# Mutations in a minibinder against a histidine kinase/HSP90-like ATPase domain

The target is a histidine kinase/HSP90-like ATPase domain-containing protein.

Target sequence: MREVPSLQIELDGRPGSVRAARVATGGFLRELADRGEGRLSAGTRGDVELVVSELVGNACLHAPGPCRLSVVVTPGVTVDVAVEDTSPQLLRAPPRPGPPGLGLAVVTALGRGLHVLRTSTGKVVATTLPDR

Starting binder sequence: NNFAIKLRKKFLRTIRVLEDLVKNSKVLSDAIVAELLRLAQAVRDAIPGTDEEYEAAKDALLDFIQDLYEAARVGDPERVLRRR

This is the structural model for those sequences.
């Protein structure tokens, strides 16, 4: 049985959360590469780090409070990145990007679209990046 | 190393996307746009360099984006530009 490499991080949404998310993601992807089963290119790792920064940054800006980052790698195929937040204001369209004004536009340009799913306590914003 | 440079070039599409979005931003000041474009150009310039040079340029861009989100959270995005 295959175990899918994944990272799950609980973030409090306070200053430093974006950096914590990016650094943990970089370490996770580097460990996969070192094991020889994660065939993510250096370019794909950069893409994932940027998308994580944008999704977590967007959540912290527009949905203050705790959030959860998930990164799931299907080696040689895709990386799925999702951020679940706890915003009581989330029963509508995805939030607009804040500064730098890029957030969801960057994610949409790099991934296979942007998926927003309502949860009982907030929403999940997710995308799938192809491994190039 | 040619293989490493080839893999770095895959990030160039991401850099191009970022540059286009930054130039068209309705919320970023001209000064923040200029700095993001400068950092993006530094990544392009570092592609033929050493691993350390390339990773440093990439990290500088991502750190600035991270600092921008932190500054925006407190309502002062321009603080990422202040000199010490």
């Amino acid at each position: 049985m295959r175990e899918v490499p994944s990272l799950q991080i609980e973030l409090d949404g306070r200053p430093g959360s974006v950096r914590a998310a990016r650094v943990a993601t970089g370490g996770f992807l580097r460990e996969l590469a070192d094991r020889g089963e994660g065939r993510l290119s250096a370019g794909t790792r950069g893409d994932v780090e940027l998308v994580v920064s944008e999704l977590v940054g967007n959540a912290c800006l527009h949905a203050p409070g705790p959030c959860r980052l998930s990164v799931v790698v299907t080696p040689g195929v895709t990386v799925d990145v999702a951020v679940e937040d706890t915003s009581p204001q989330l029963l509508r369209a995805p939030p607009r990007p804040g500064p730098p004004g890029l957030g969801l536009a960057v994610v949409t340009a790099l991934g296979r679209g942007l998926h927003v799913l309502r949860t009982s306590t907030g929403k999940v914003v997710a995308t799938t990046l192809p491994d190039r | 190393n040619n293989f490493a440079i080839k893999l770095r070039k895959k990030f160039l599409r991401t850099i191009r996307v970022l540059e286009d979005l930054v130039k068209n931003s309705k919320v970023l000041s001209d000064a923040i746009v200029a700095e993001l474009l400068r950092l993006a150009q530094a990544v392009r310039d570092a592609i033929p360099g050493t691993d350390e040079e390339y990773e440093a340029a990439k990290d500088a861009l991502l750190d600035f984006i991270q600092d921008l989100y932190e500054a925006a959270r407190v309502g002062d995005p321009e603080r990422v530009l202040r000199r010490r």

Every structure here is predicted, and every effect reflects a computed assessment of the interface rather than a measurement.

## 1. Q66D

Q66 sits on binder helix 3, with no contacts we can trust because the starting design cannot be placed reliably on the target. With aspartate here, the variant ranks far higher and becomes the parent sequence. D66 lies against target V18, R19 and R22, forming a salt bridge with R22 and a hydrogen bond to target S53. A carboxylate beside two arginines probably gives the helix an anchor that neutral glutamine cannot.

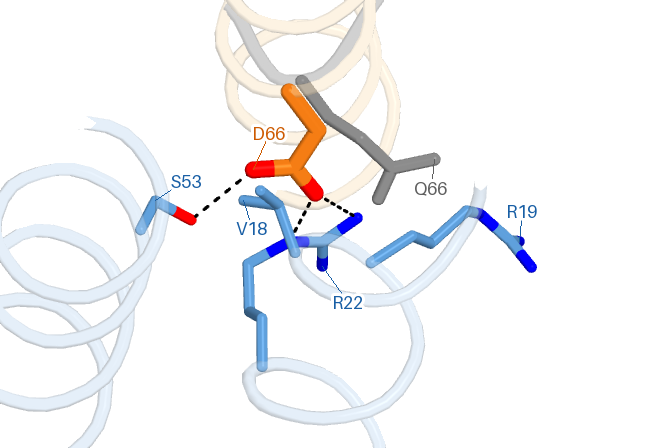
Q66D, with the old side chain in gray, the new one in orange, and target V18, R19, R22 and S53 in blue. The close-ups each come from a single predicted structure, whose polar contacts are dashed; the description keeps to bonds found in a majority of the models.

## 2. Y69T

Y69, a turn further along helix 3, hydrogen-bonds to target E54 and rests against E54, G57 and P100. Threonine is predicted to weaken binding, so the tyrosine stays. T69 reaches only G57, and small gains elsewhere apparently cannot replace the surface that the ring covers.

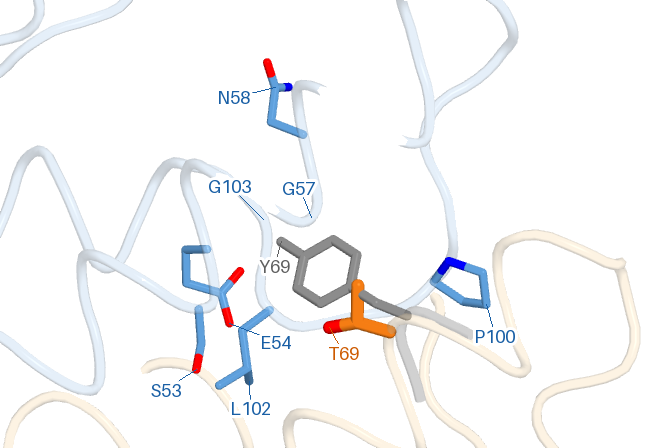
Y69T among target residues including E54, G57 and P100.

## 3. T14I

On binder helix 1, T14 hydrogen-bonds to target D47 and contacts L110. The isoleucine variant ranks far lower and is dropped. The complex no longer has a dependable predicted arrangement, leaving either the lost hydroxyl or the added bulk as a possible cause.

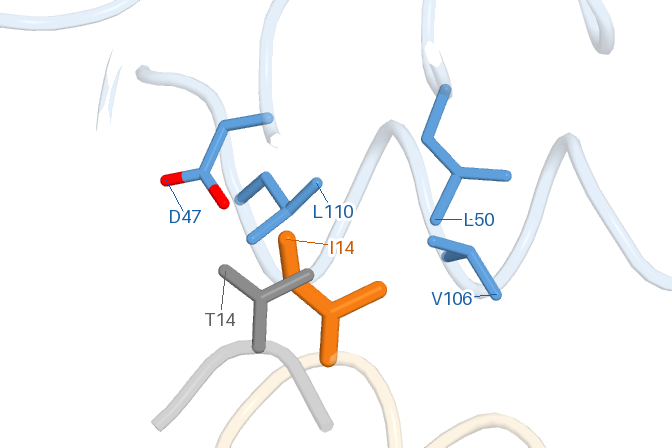
T14I beside target D47, L50, V106 and L110.

## 4. D66S

This mutation replaces the aspartate that pairs with target R22 and hydrogen-bonds to S53. Serine ranks lower, and the parent sequence keeps D66. S66 still touches target V18 and R19 but makes neither polar interaction, suggesting that the carboxylate matters beyond simply being small enough to fit.

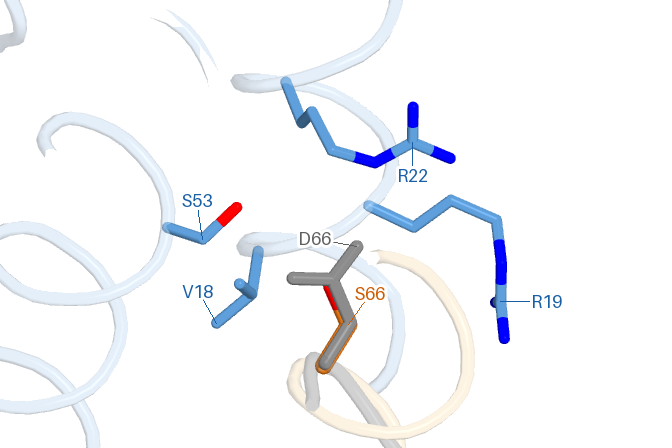
D66S with target V18, R19, R22 and S53.

## 5. R8I

R8, on binder helix 1, only grazes target A42. Isoleucine is predicted to weaken binding greatly and is not kept. I8 finds no consistent partner, and binder L7 loses its backbone hydrogen bond to target G43, although binder E55 gains a salt bridge with target R45. The cost may be indirect, through a shift in how the start of helix 1 sits.

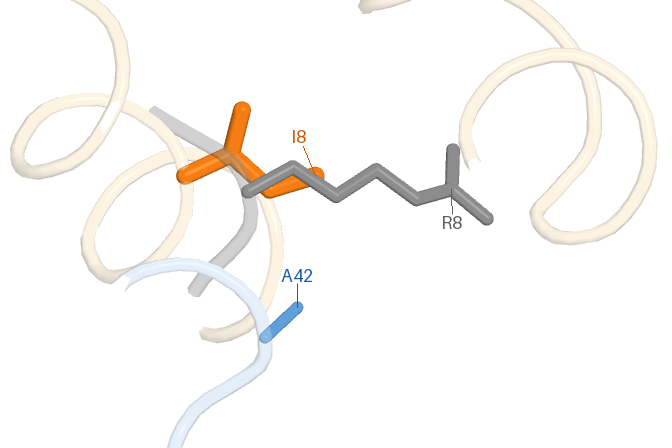
R8I near target A42.

## 6. K10Y

Binder K10, also on helix 1, lies along target R132 and hydrogen-bonds to its backbone. Tyrosine leaves the ranking about the same, so K10 stays. The ring keeps the packing without the hydrogen bond, a loss perhaps offset by new contacts from binder E55 and A72 to target R45 and P99, respectively.

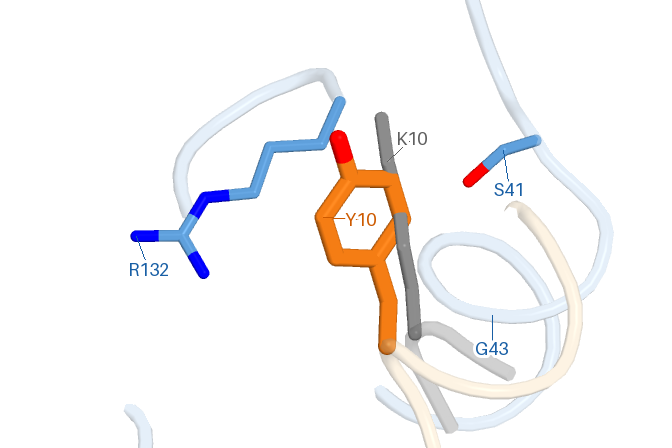
K10Y with target S41, G43 and R132.

## 7. E70D

From helix 3, E70 meets a target loop, touching P15 and hydrogen-bonding to the backbone of G16. The shorter acid ranks higher and joins the parent sequence. D70 keeps both interactions, while binder R73 moves from target G13 and R14 to P64 and the backbone of C60. Aspartate may hold the loop with less flexibility to give up, though the rearranged arginine could also contribute.

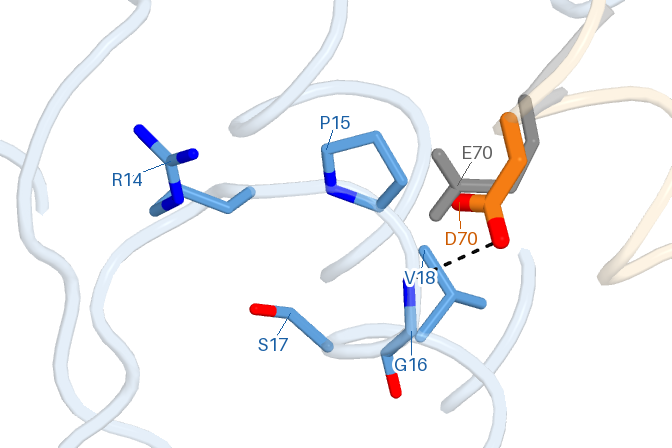
E70D alongside target residues R14 through V18.

## 8. L62D

L62, on helix 3, nestles among target R22, E49 and L50. Aspartate ranks far lower and is discarded. D62 forms a salt bridge with R22, but leaves L50 and puts negative charge near E49. Salt bridges from binder E55 and D59 also go, as does the backbone bond to target G43. Despite its charged neighbours, this site seems to need hydrophobic packing.

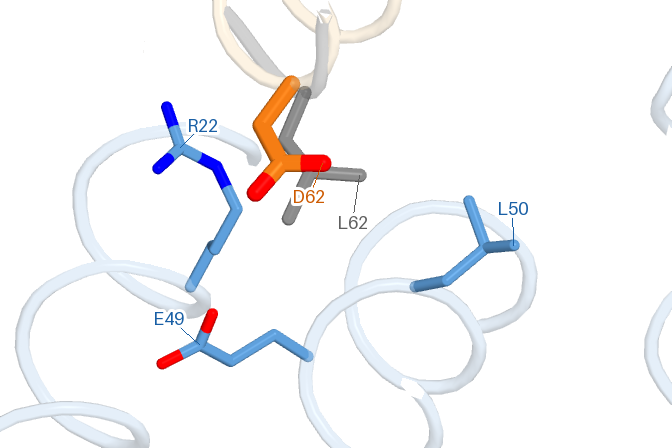
L62D among target R22, E49 and L50.

## 9. L28F

L28 sits in a binder loop against target P100. Predicted binding is essentially unchanged with phenylalanine, and leucine is retained. The ring contacts target G101 and L102 instead, which looks like an even trade along the same target loop.

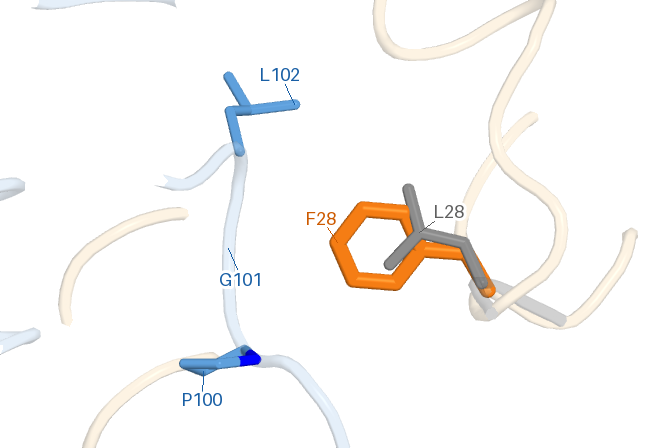
L28F beside target P100, G101 and L102.

## 10. S25N

The nearby binder loop residue S25 has no persistent contact with the target. Asparagine ranks about level with the parent sequence and is not adopted. N25 just brushes target P97 and G101, probably too lightly to matter. A new salt bridge between binder K10 and target D47 brings no evident benefit either.

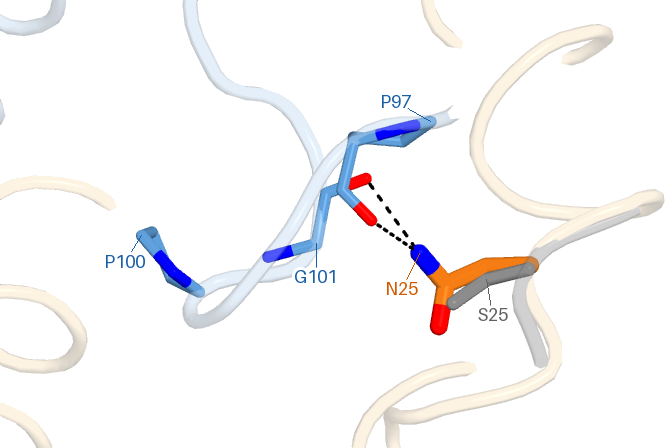
S25N near target P97, P100 and G101.

## 11. T14G

Glycine removes the helix 1 side chain that hydrogen-bonds to target D47 and touches L110. The ranking hardly moves, and T14 remains. G14 makes only glancing contact with target D47, L50 and L110. The hydrogen bond thus appears dispensable, making bulk the likelier problem with isoleucine.

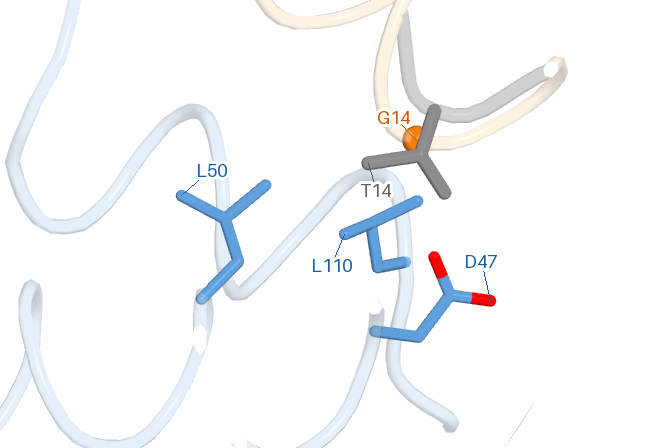
T14G with target D47, L50 and L110.

## 12. R73E

R73, on helix 3, hydrogen-bonds to the backbone of target C60 and lies across L61 and P64. Reversing its charge makes no real difference to the rank, so the parent sequence stands. E73 rests against C60, while binder A72 picks up target L61. Neither charge seems to be required here.

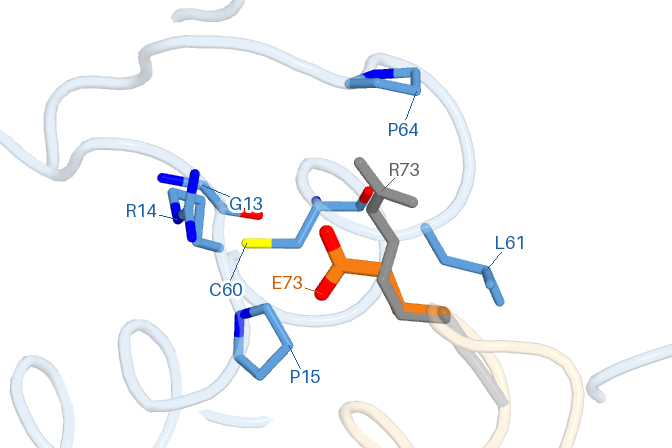
R73E with target residues including C60, L61 and P64.

## 13. L62K

Lysine replaces the leucine that contacts target R22, E49 and L50. This mutation is predicted to weaken binding sharply, and L62 stays. K62 pairs with E49 but loses L50, and binder L7 lets go of target S41 and G43. Both charges at position 62 gain a salt bridge yet rank far lower, which points to nonpolar packing as leucine's contribution.

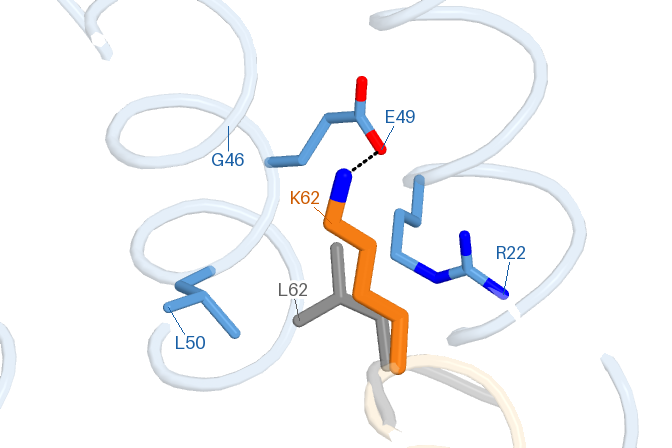
L62K among target R22, G46, E49 and L50.

## 14. A72M

A72, on helix 3, makes marginal contact with target L61. The methionine variant ranks about the same and is not carried forward. M72 packs more fully against L61, but binder R73 loses target L61 and P64, so one contact may simply displace others.

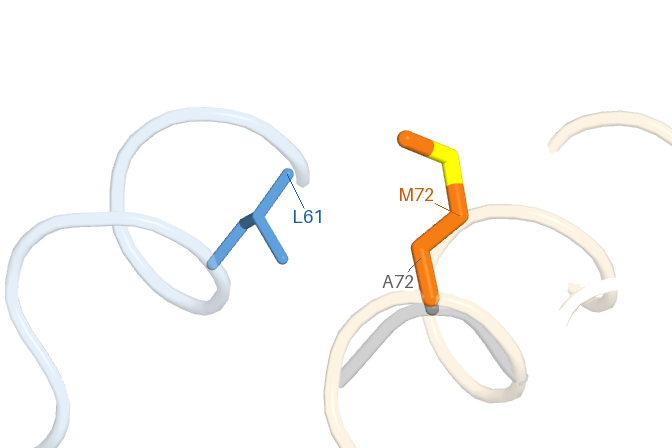
A72M next to target L61.

## 15. Y69R

In the current parent sequence, Y69 hydrogen-bonds to target E54 and covers E54, G57 and L61. With arginine, the design ranks far lower, so tyrosine is kept. R69 forms a salt bridge with E54 and touches G57 and P100, while binder L21 loses target A105 and binder D59 loses its bridge to target R22. Taken with threonine, this suggests that the ring supplies a fit that neither a hydroxyl nor a complementary charge replaces.

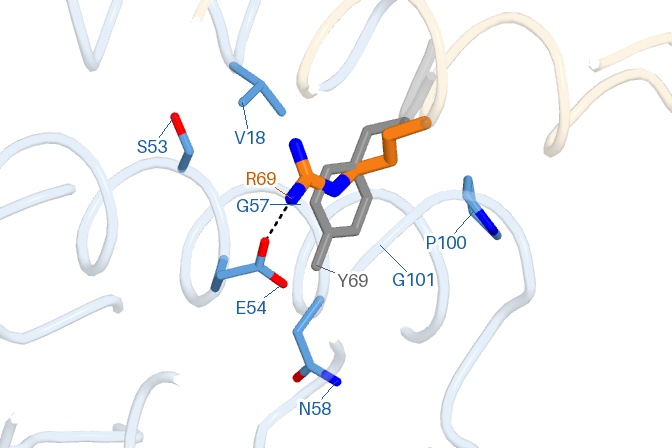
Y69R with target residues including E54, G57 and P100.

## 16. I65D

I65, on helix 3, lightly touches target L50 and E54. Predicted binding weakens with aspartate, which is set aside. D65 lies close to the negative charge of E54, so repulsion is a plausible cause, perhaps compounded by the loss of nonpolar bulk.

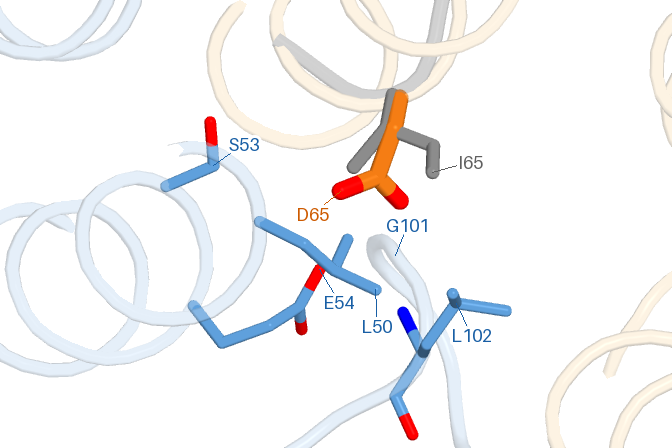
I65D near target residues including L50, S53 and E54.

## 17. L7Q

L7, on helix 1, contacts target S41 and shares a backbone-to-backbone hydrogen bond with G43. Glutamine ranks higher and enters the parent sequence. Q7 preserves both interactions, while binder D63 gains packing against target R19 and binder A72 against target P99. A polar amide may suit the surroundings of S41, but the local contacts do not explain the gain.

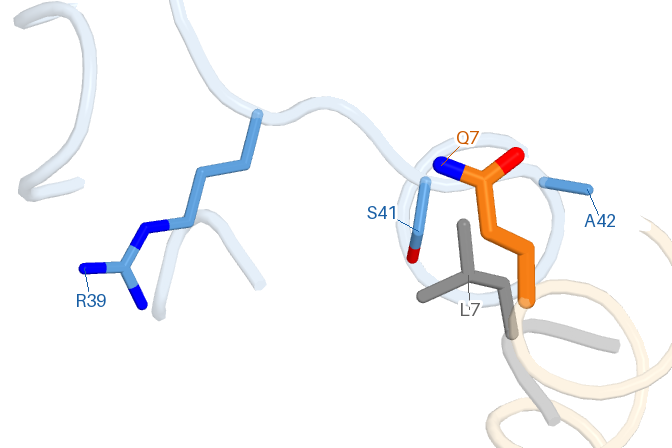
L7Q beside target R39, S41 and A42.

## The final design and what the target favors

The best design is Q66D+E70D+L7Q, which ranks far higher than the start and has a confidently predicted interface.

Final sequence: NNFAIKQRKKFLRTIRVLEDLVKNSKVLSDAIVAELLRLAQAVRDAIPGTDEEYEAAKDALLDFIDDLYDAARVGDPERVLRRR

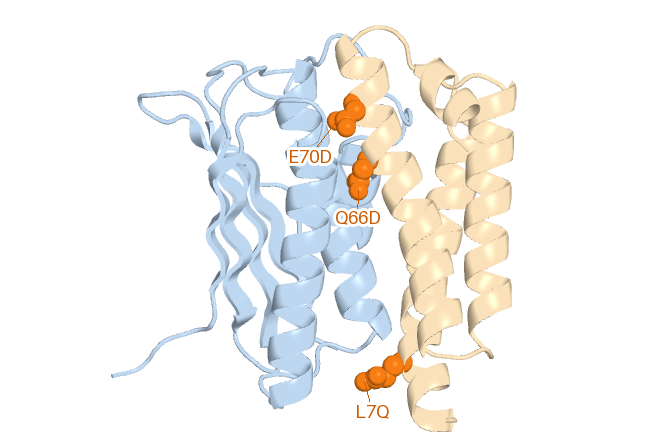
The final complex, with the target in pale blue, the binder in pale orange, and the side chains of Q7, D66 and D70 as orange spheres.

The predictions favor a helix 3 that combines short acids with hydrophobic packing. Aspartate at binder position 66 engages target R22 and S53, and another at 70 meets the backbone of target G16. Position 62 does best with leucine against target L50, and position 69 with tyrosine spanning target E54, G57 and P100.

On helix 1, they favor glutamine at 7, arginine at 8 and a small residue at 14. The backbone bond from position 7 to target G43 looks worth preserving, since its loss accompanies several large drops. Binder L18, L21 and V22 add nonpolar contacts around target L102 and V106, though no variant tests them.

Binder positions 10, 25, 28, 72 and 73 tolerate the mutations tried without benefiting. The predictions argue against either charge at 62, an acid at 65, extra bulk at 14 and removing the ring at 69. At 62 and 69, a new salt bridge is not expected to make up for the side chain it replaces.